Designing a minibinder against a Ferroglobus ArsR family regulator

The target was an ArsR family transcriptional regulator from Ferroglobus.

Target sequence: MLALEKCEPLKIVSRKGVYEILQAMKYEGKKFSELMFITKLNPGILDRHLKALMKSKLVEKDGGIYRLTEKGKKAVELLEQLVKALN

Starting binder sequence: NEYYNFFPEHQIAIVKFYYQVIQKLPPLRGISEEEFFKFYYKKAKEKTSDGDLDDAQREEIMKDFFKEYGGSEKDFKEFMKATQ

Predicted starting complex, target first:
């Protein structure tokens, strides 16, 4: 089994639009409506991705605010480095 | 109103988006937002106790909606394409 297939959170963050969701919360938590505005995703797609990110422990929700976990913050940092290296 | 207390804010956003999409489908465009939300709420209560729905649950509700209100299978596929 390839390393990518072994890491479910890595599969999730590679999906179209998910990197942008994570970036939107890089510096502070966001309400669902704010994430909709920033990412331009339809709310069904956004909800699907947020549920997957929460299941993977990259995102957490508290009082209607979505924010990166410590794991999510590290993932964003590494993804930014990867994107920079591949351009 | 009962459905704003039942549904989380993100689910309200989804239902409003669904209403906008069905308004673009000629057989369904005459249905009021109130009538649509009333139907959706009734069906959602059958599927969840906390108002939080996943894709499969929402799809099942909308399939029932199209069937009840005379939407064609072609229109339902167009709805799914626009919302998924």
């Amino acid at each position: 089994m390839l390393a990518l297939e072994k890491c479910e959170p890595l599969k999730i963050v590679s999906r179209k639009g998910v990197y942008e969701i994570l970036q939107a919360m890089k510096y502070e938590g966001k309400k669902f409506s704010e994430l909709m505005f920033i990412t331009k995703l339809n709310p069904g797609i956004l909800d699907r991705h947020l549920k997957a990110l929460m299941k993977s422990k990259l995102v957490e929700k508290d009082g209607g605010i979505y924010r990166l976990t410590e794991k999510g913050k590290k993932a964003v940092e590494l993804l930014e480095q990867l994107v920079k290296a591949l351009n | 109103n009962e459905y704003y207390n039942f549904f989380p804010e993100h689910q309200i956003a989804i239902v409003k988006f669904y209403y906008q999409v069905i308004q673009k489908l000629p057989p369904l465009r005459g249905i009021s937002e109130e009538e649509f939300f009333k139907f959706y709420y009734k069906k959602a209560k059958e599927k969840t106790s906390d108002g939080d729905l996943d894709d499969a649950q929402r799809e099942e509700i909308m399939k029932d909606f199209f069937k009840e209100y005379g939407g064609s299978e072609k229109d339902f596929k167009e709805f799914m394409k626009a919302t998924q």

The structures and binding effects described here were all computed rather than measured, and are at best educated guesses.

Mutant 1. The replacement I14V, in helix 2 of the binder, was predicted to boost binding. Isoleucine had rested against the target's P43, G44 and D47, whereas valine, shorter by one carbon, touched only P43. Meanwhile, the binder's Q11 gained a hydrogen bond to D47. Trimming the hydrophobic side chain may have left room for this charged target residue to meet a polar partner. The mutant became the parent sequence.

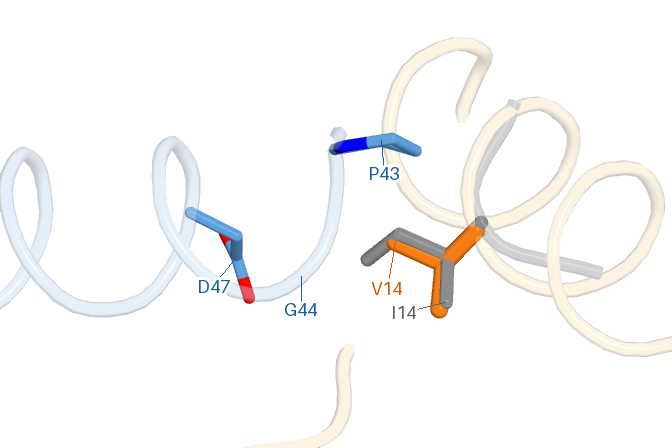
I14V, with the old side chain in gray, the new one in orange, and target residues P43, G44 and D47 in blue. Each close-up shows one of several predicted models, with close polar atoms joined by dashes; a bond that most other predictions lack is treated as absent in the text.

Mutant 2. A82F, in the binder's helix 5, left predicted affinity about the same. Alanine had only grazed the target's N42, and the much larger phenylalanine did no more. Extra hydrophobic bulk generally helps only when it finds a surface to cover, and this ring apparently found none. The parent sequence kept A82.

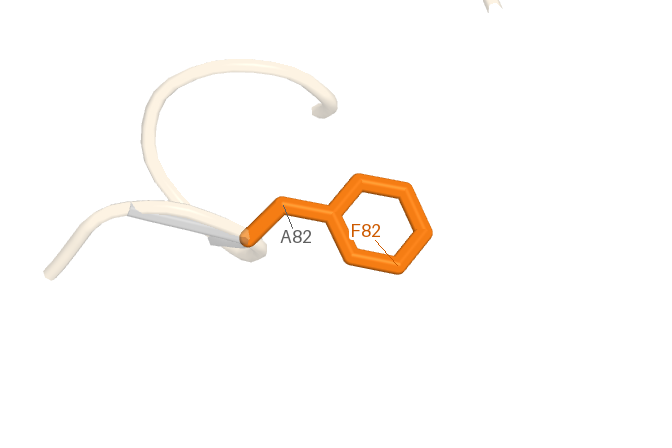
A82F, with no target residue near enough to be drawn.

Mutant 3. With L53I, in a binder loop, predicted affinity was lower. Both leucine and isoleucine made only marginal contact with the target's D47 and K51, so the contacts did not explain the result. Isoleucine branches closer to the backbone, which might have suited the loop's shape less well. Leucine was retained.

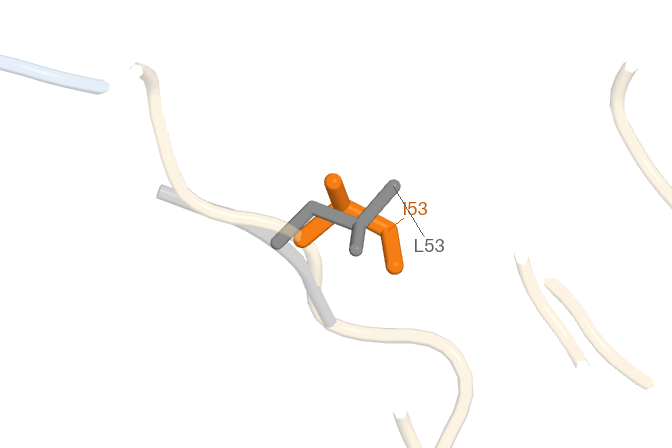
L53I, with no target residue within drawing range.

Mutant 4. F17M, in helix 2, was predicted to diminish binding. Phenylalanine had lain against the target's N42 and P43, and methionine reached the same residues. The difference may have been in the quality of the fit, since a flat aromatic ring stacks well on proline, while a flexible chain offers a less defined surface. The parent sequence kept F17.

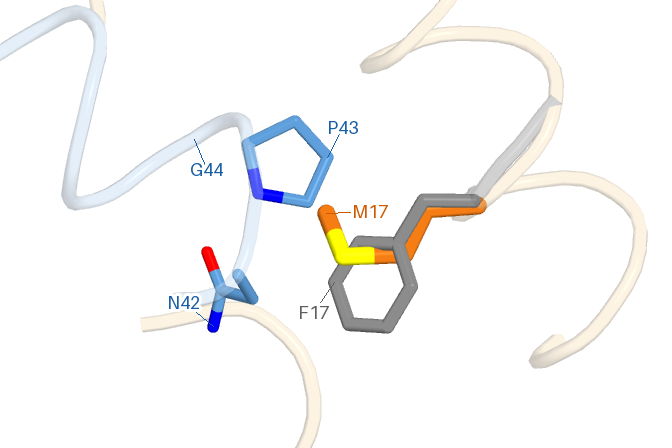
F17M beside target residues N42, P43 and G44.

Mutant 5. Q84H, at the binder's C-terminal end, had an essentially neutral predicted effect. Glutamine had formed hydrogen bonds with the target's R48, including through the backbone, while histidine simply leaned against that arginine. Either the new contact made up for the lost bonds, or those bonds had contributed little. The replacement was not carried forward.

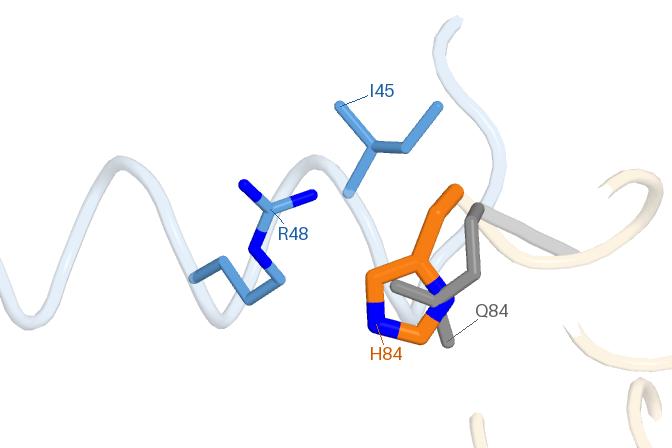
Q84H with target residues I45 and R48.

Mutant 6. D55R, in the binder's helix 4, made the design less likely to bind, by the model. Aspartate had sat against the target's R48 and formed a salt bridge with it. The new arginine stayed in contact but put one positive charge beside another, presumably turning attraction into repulsion. The parent sequence kept D55.

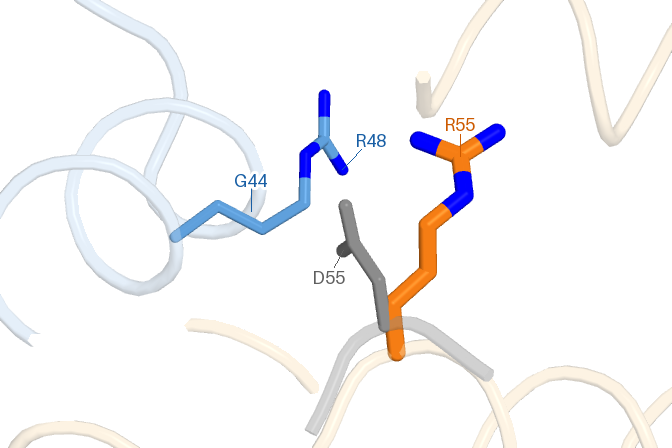
D55R near target residues G44 and R48.

Mutant 7. D55S, at the same helix 4 position, made no appreciable difference to predicted affinity. Serine gave up the salt bridge and merely brushed the target's G44 and R48. Read alongside D55R, this suggested that the bridge was dispensable and that arginine's penalty came from its charge or bulk. The parent sequence stayed as it was.

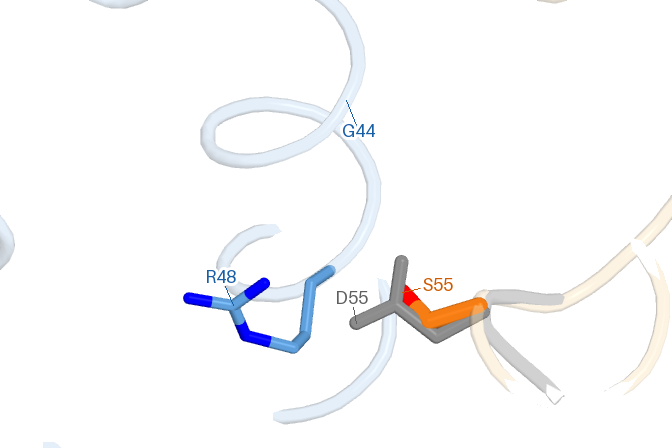
D55S near target residues G44 and R48.

Mutant 8. For Q11K, in helix 2, the predicted effect was strongly negative. Glutamine had made a hydrogen bond to the target's D47. Lysine might seem a natural partner for an aspartate, but this mutant could not be placed reliably on the target, leaving no new contacts to interpret. Possibly the site needed the length and bonding geometry of a neutral amide. Q11 was retained.

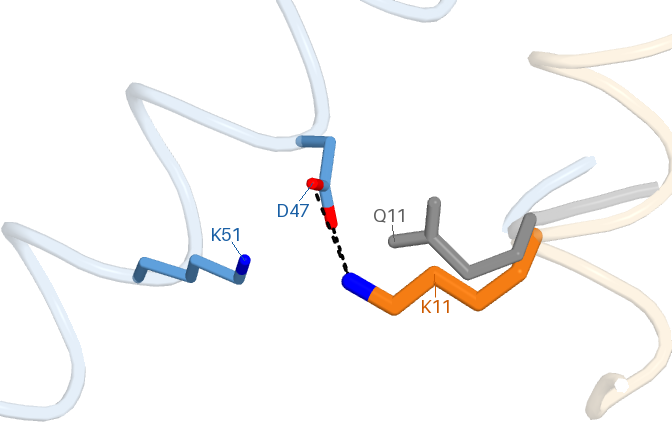
Q11K with target residues D47 and K51.

Mutant 9. With F17G, also in helix 2, the binder was predicted to bind far more weakly. The replacement removed the ring that had covered the target's N42 and P43, and no trustworthy arrangement of the complex emerged. Loss of that surface was a plausible cause, although glycine also tends to destabilize helices. The parent sequence again kept phenylalanine.

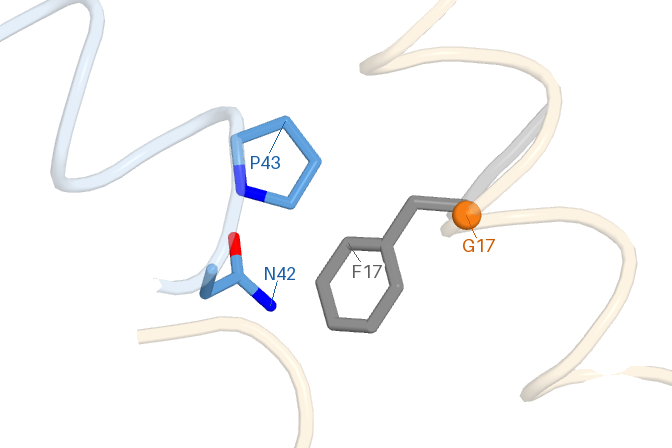
F17G beside target residues N42 and P43.

Mutant 10. With H10N, in helix 2, predicted affinity was higher. Histidine had touched the target's F32 and made a hydrogen bond to its K61. Asparagine preserved those interactions and added a hydrogen bond to the target's D47. The neighboring binder residue E9 also settled against F32 and bonded to the target's S33. The compact amide, able both to donate and to accept hydrogen bonds, probably fitted better between an aspartate and a lysine. This mutant, carrying I14V and H10N, became the parent sequence.

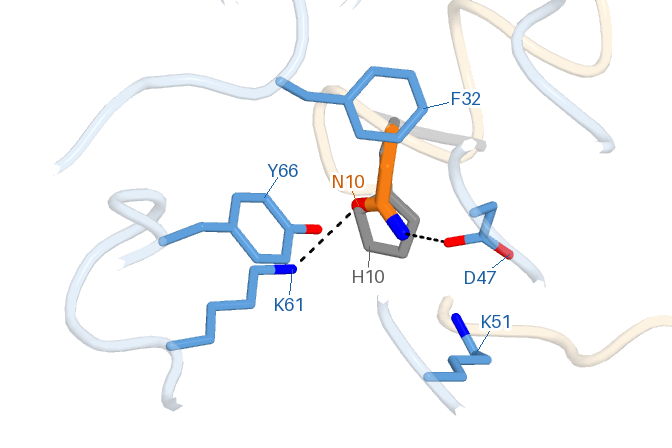
H10N among target residues F32, D47, K51, K61 and Y66.

Mutant 11. E9D, in helix 2, left the design about as likely to bind, by the model. Glutamate had reached the target's F32 and S33, whereas the shorter aspartate held no lasting contact with the target. Those interactions therefore seemed to matter little, and were probably not the main benefit of H10N. The parent sequence kept E9.

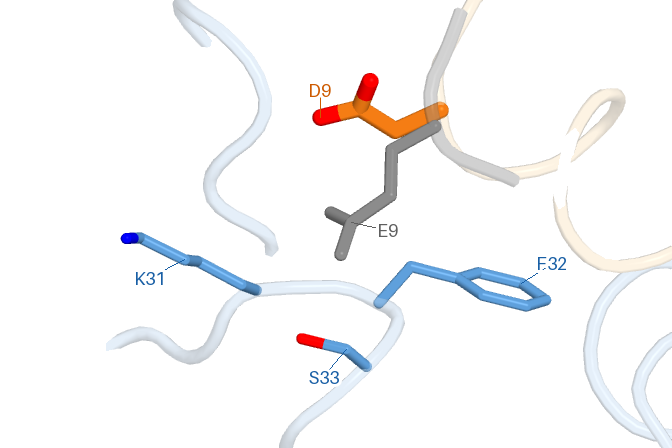
E9D with target residues K31, F32 and S33.

Mutant 12. F17W, in helix 2, was predicted to bind about as tightly as the parent sequence. Tryptophan maintained contact with the target's N42 and P43 and extended to G44, while the binder's E9 gained a hydrogen bond to the backbone of target F32. Set against methionine and glycine, this pointed to a preference for an aromatic ring, with no reward for a larger one. The replacement was not adopted.

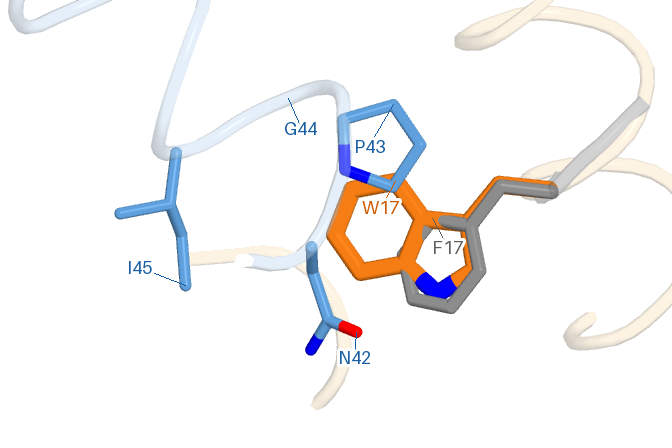
F17W beside target residues N42, P43, G44 and I45.

Mutant 13. The predicted effect of R58H, in helix 4, was roughly neutral. Arginine had formed a salt bridge with the target's D47 but had also lain near the target's positively charged K51. Histidine made no persistent contact. Removing an attraction and a repulsion together may have left the balance unchanged. R58 stayed in the parent sequence.

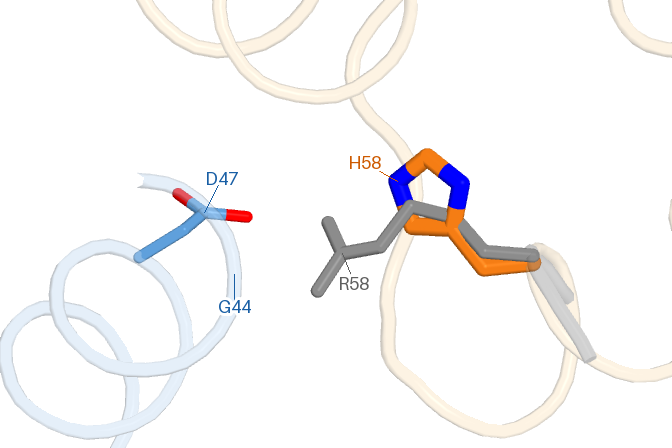
R58H near target residues G44 and D47.

Mutant 14. V14Y, in helix 2, was predicted to diminish binding greatly. Valine had touched only the target's P43, while tyrosine spread across P43, G44 and D47 and made its own hydrogen bond to D47. The binder's E9 gained a bond to the backbone of target F32, and the binder's D52 was no longer near the like charge of D47. However, the hydrogen bonds from binder N10 to target K61 and from binder Q11 to D47 disappeared. The bulky ring apparently disturbed a polar network worth more than these gains. Valine was retained.

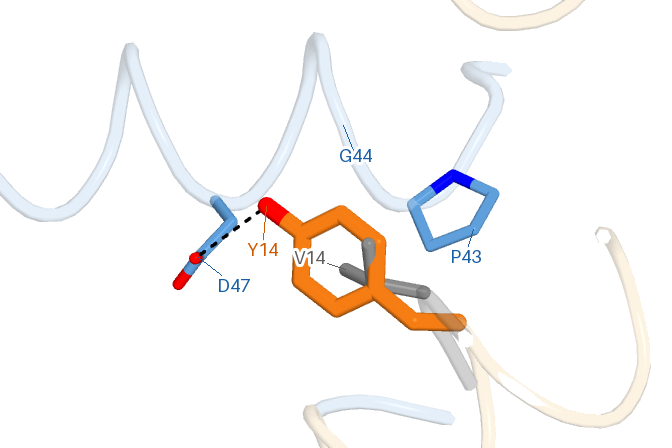
V14Y with target residues P43, G44 and D47.

Mutant 15. With T83W, in helix 5, the binder was predicted to bind more weakly. Threonine had skimmed the target's N42, G44 and I45. Tryptophan pressed against G44, and the adjacent binder residue Q84 lost a hydrogen bond to the target's R48. Because Q84H had shed such bonding without evident cost, that loss was an uncertain explanation, and crowding by the large ring may have contributed. The parent sequence kept T83.

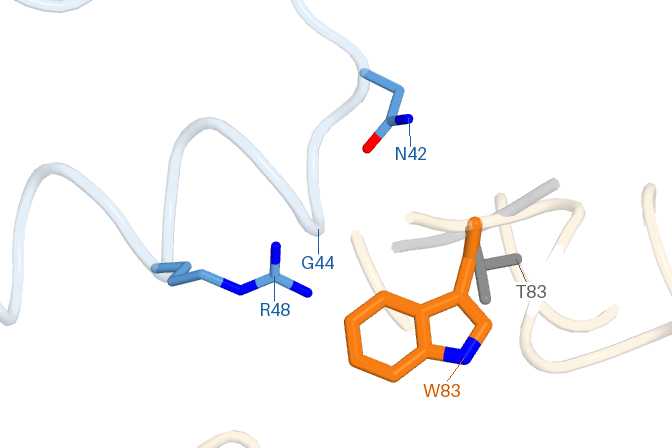
T83W near target residues N42, G44 and R48.

Mutant 16. D54W, in the loop before helix 4, left predicted affinity essentially unchanged. Aspartate had scarcely reached the target's K51, whereas tryptophan lay against it. An aromatic ring can cover the hydrocarbon part of a lysine, but any benefit may have been offset by losing a nearby negative charge. The replacement was set aside.

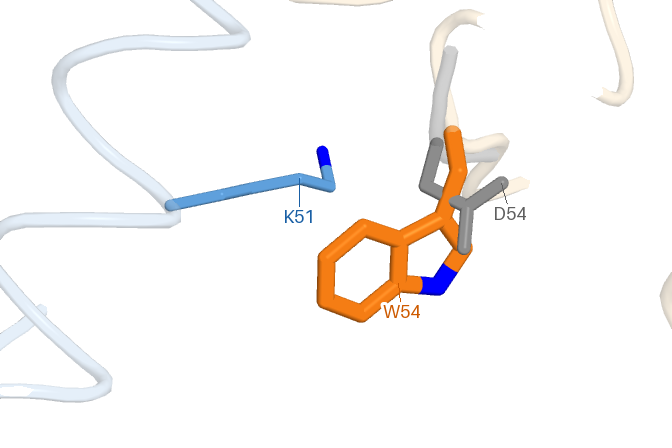
D54W beside target residue K51.

Mutant 17. E9I, in helix 2, made the design much less likely to bind, by the model. Isoleucine lost glutamate's contact with the target's F32 and its hydrogen bond to S33, and found no stable substitute. E9D had lost the same interactions without penalty, so the contacts did not account for this result. The position may have favored an acidic or simply polar side chain. E9 was retained.

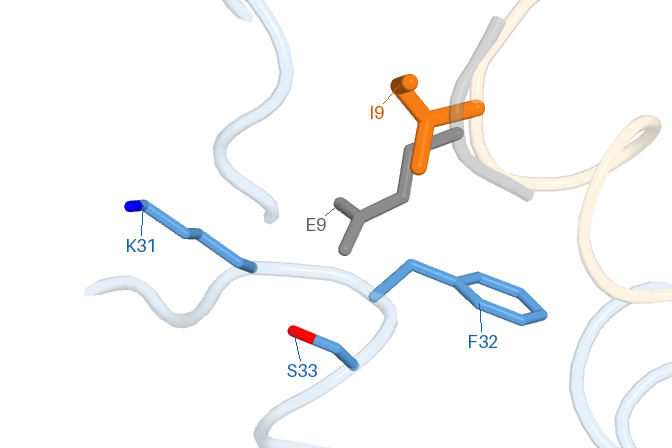
E9I with target residues K31, F32 and S33.

Mutant 18. For V14M, in helix 2, predicted affinity was far lower. Methionine kept valine's contact with the target's P43 but also reached D47. As with tyrosine, binder N10 lost its hydrogen bond to target K61 and binder Q11 lost its bond to D47, although the unfavorable approach of binder D52 to D47 was relieved. The recurring pattern suggested that intruding on D47 was costly whether the side chain was rigid or flexible. The parent sequence kept V14.

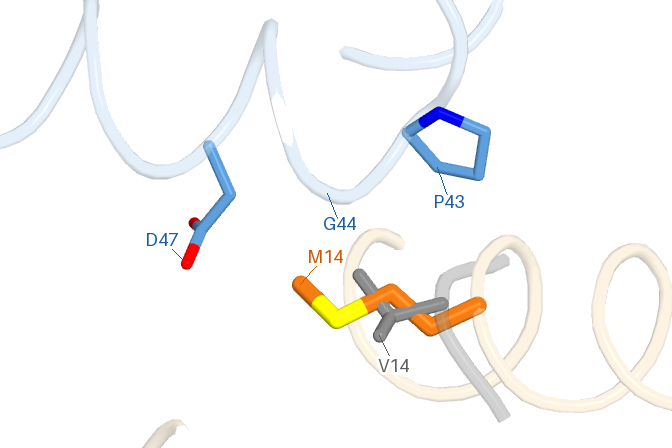
V14M with target residues P43, G44 and D47.

The best design overall was mutant 10, which combined I14V with H10N. It was predicted to bind much more tightly than the starting design, and its interface was modelled with confidence.

Final binder sequence: NEYYNFFPENQIAVVKFYYQVIQKLPPLRGISEEEFFKFYYKKAKEKTSDGDLDDAQREEIMKDFFKEYGGSEKDFKEFMKATQ

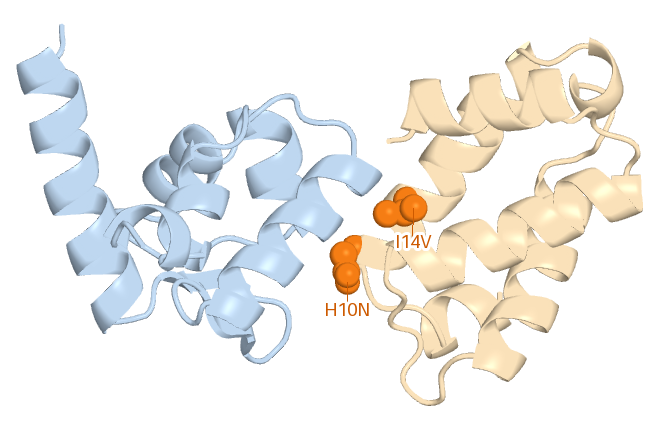
The whole final complex, with the target in pale blue, the binder in pale orange, and the side chains changed by H10N and I14V as orange spheres.

For this target, the predictions favored a binder whose helix 2 covered the hydrophobic surfaces of target F32 and P43 while offering polar partners to target D47 and K61. On the binder, A13 lay against F32 and P43, and position 17 needed an aromatic ring over target N42 and P43, with phenylalanine and tryptophan serving about equally. Position 14 did best with the small hydrophobic valine, which touched P43 and stayed clear of D47. Neutral amides were preferred at positions 10 and 11, with asparagine linking D47 and K61 and glutamine bonding to D47. Position 9 accepted either acidic residue.

Around this core, the binder's D52 and the backbone at L53 engaged target K51, binder D55 and Q84 met target R48, and binder R58 paired with target D47. This region was more forgiving, since the salt bridge at position 55 or 58, or the hydrogen bonding at 84, could each be given up with little predicted change.

The predictions disfavored larger side chains at binder position 14, loss of the ring at 17, lysine at 11, arginine at 55 beside target R48, isoleucine at 9 or 53, and tryptophan at 83. Enlarging a side chain to touch more of the target never raised predicted affinity. Both gains came from smaller residues that appeared to let hydrogen bonds form around the target's D47.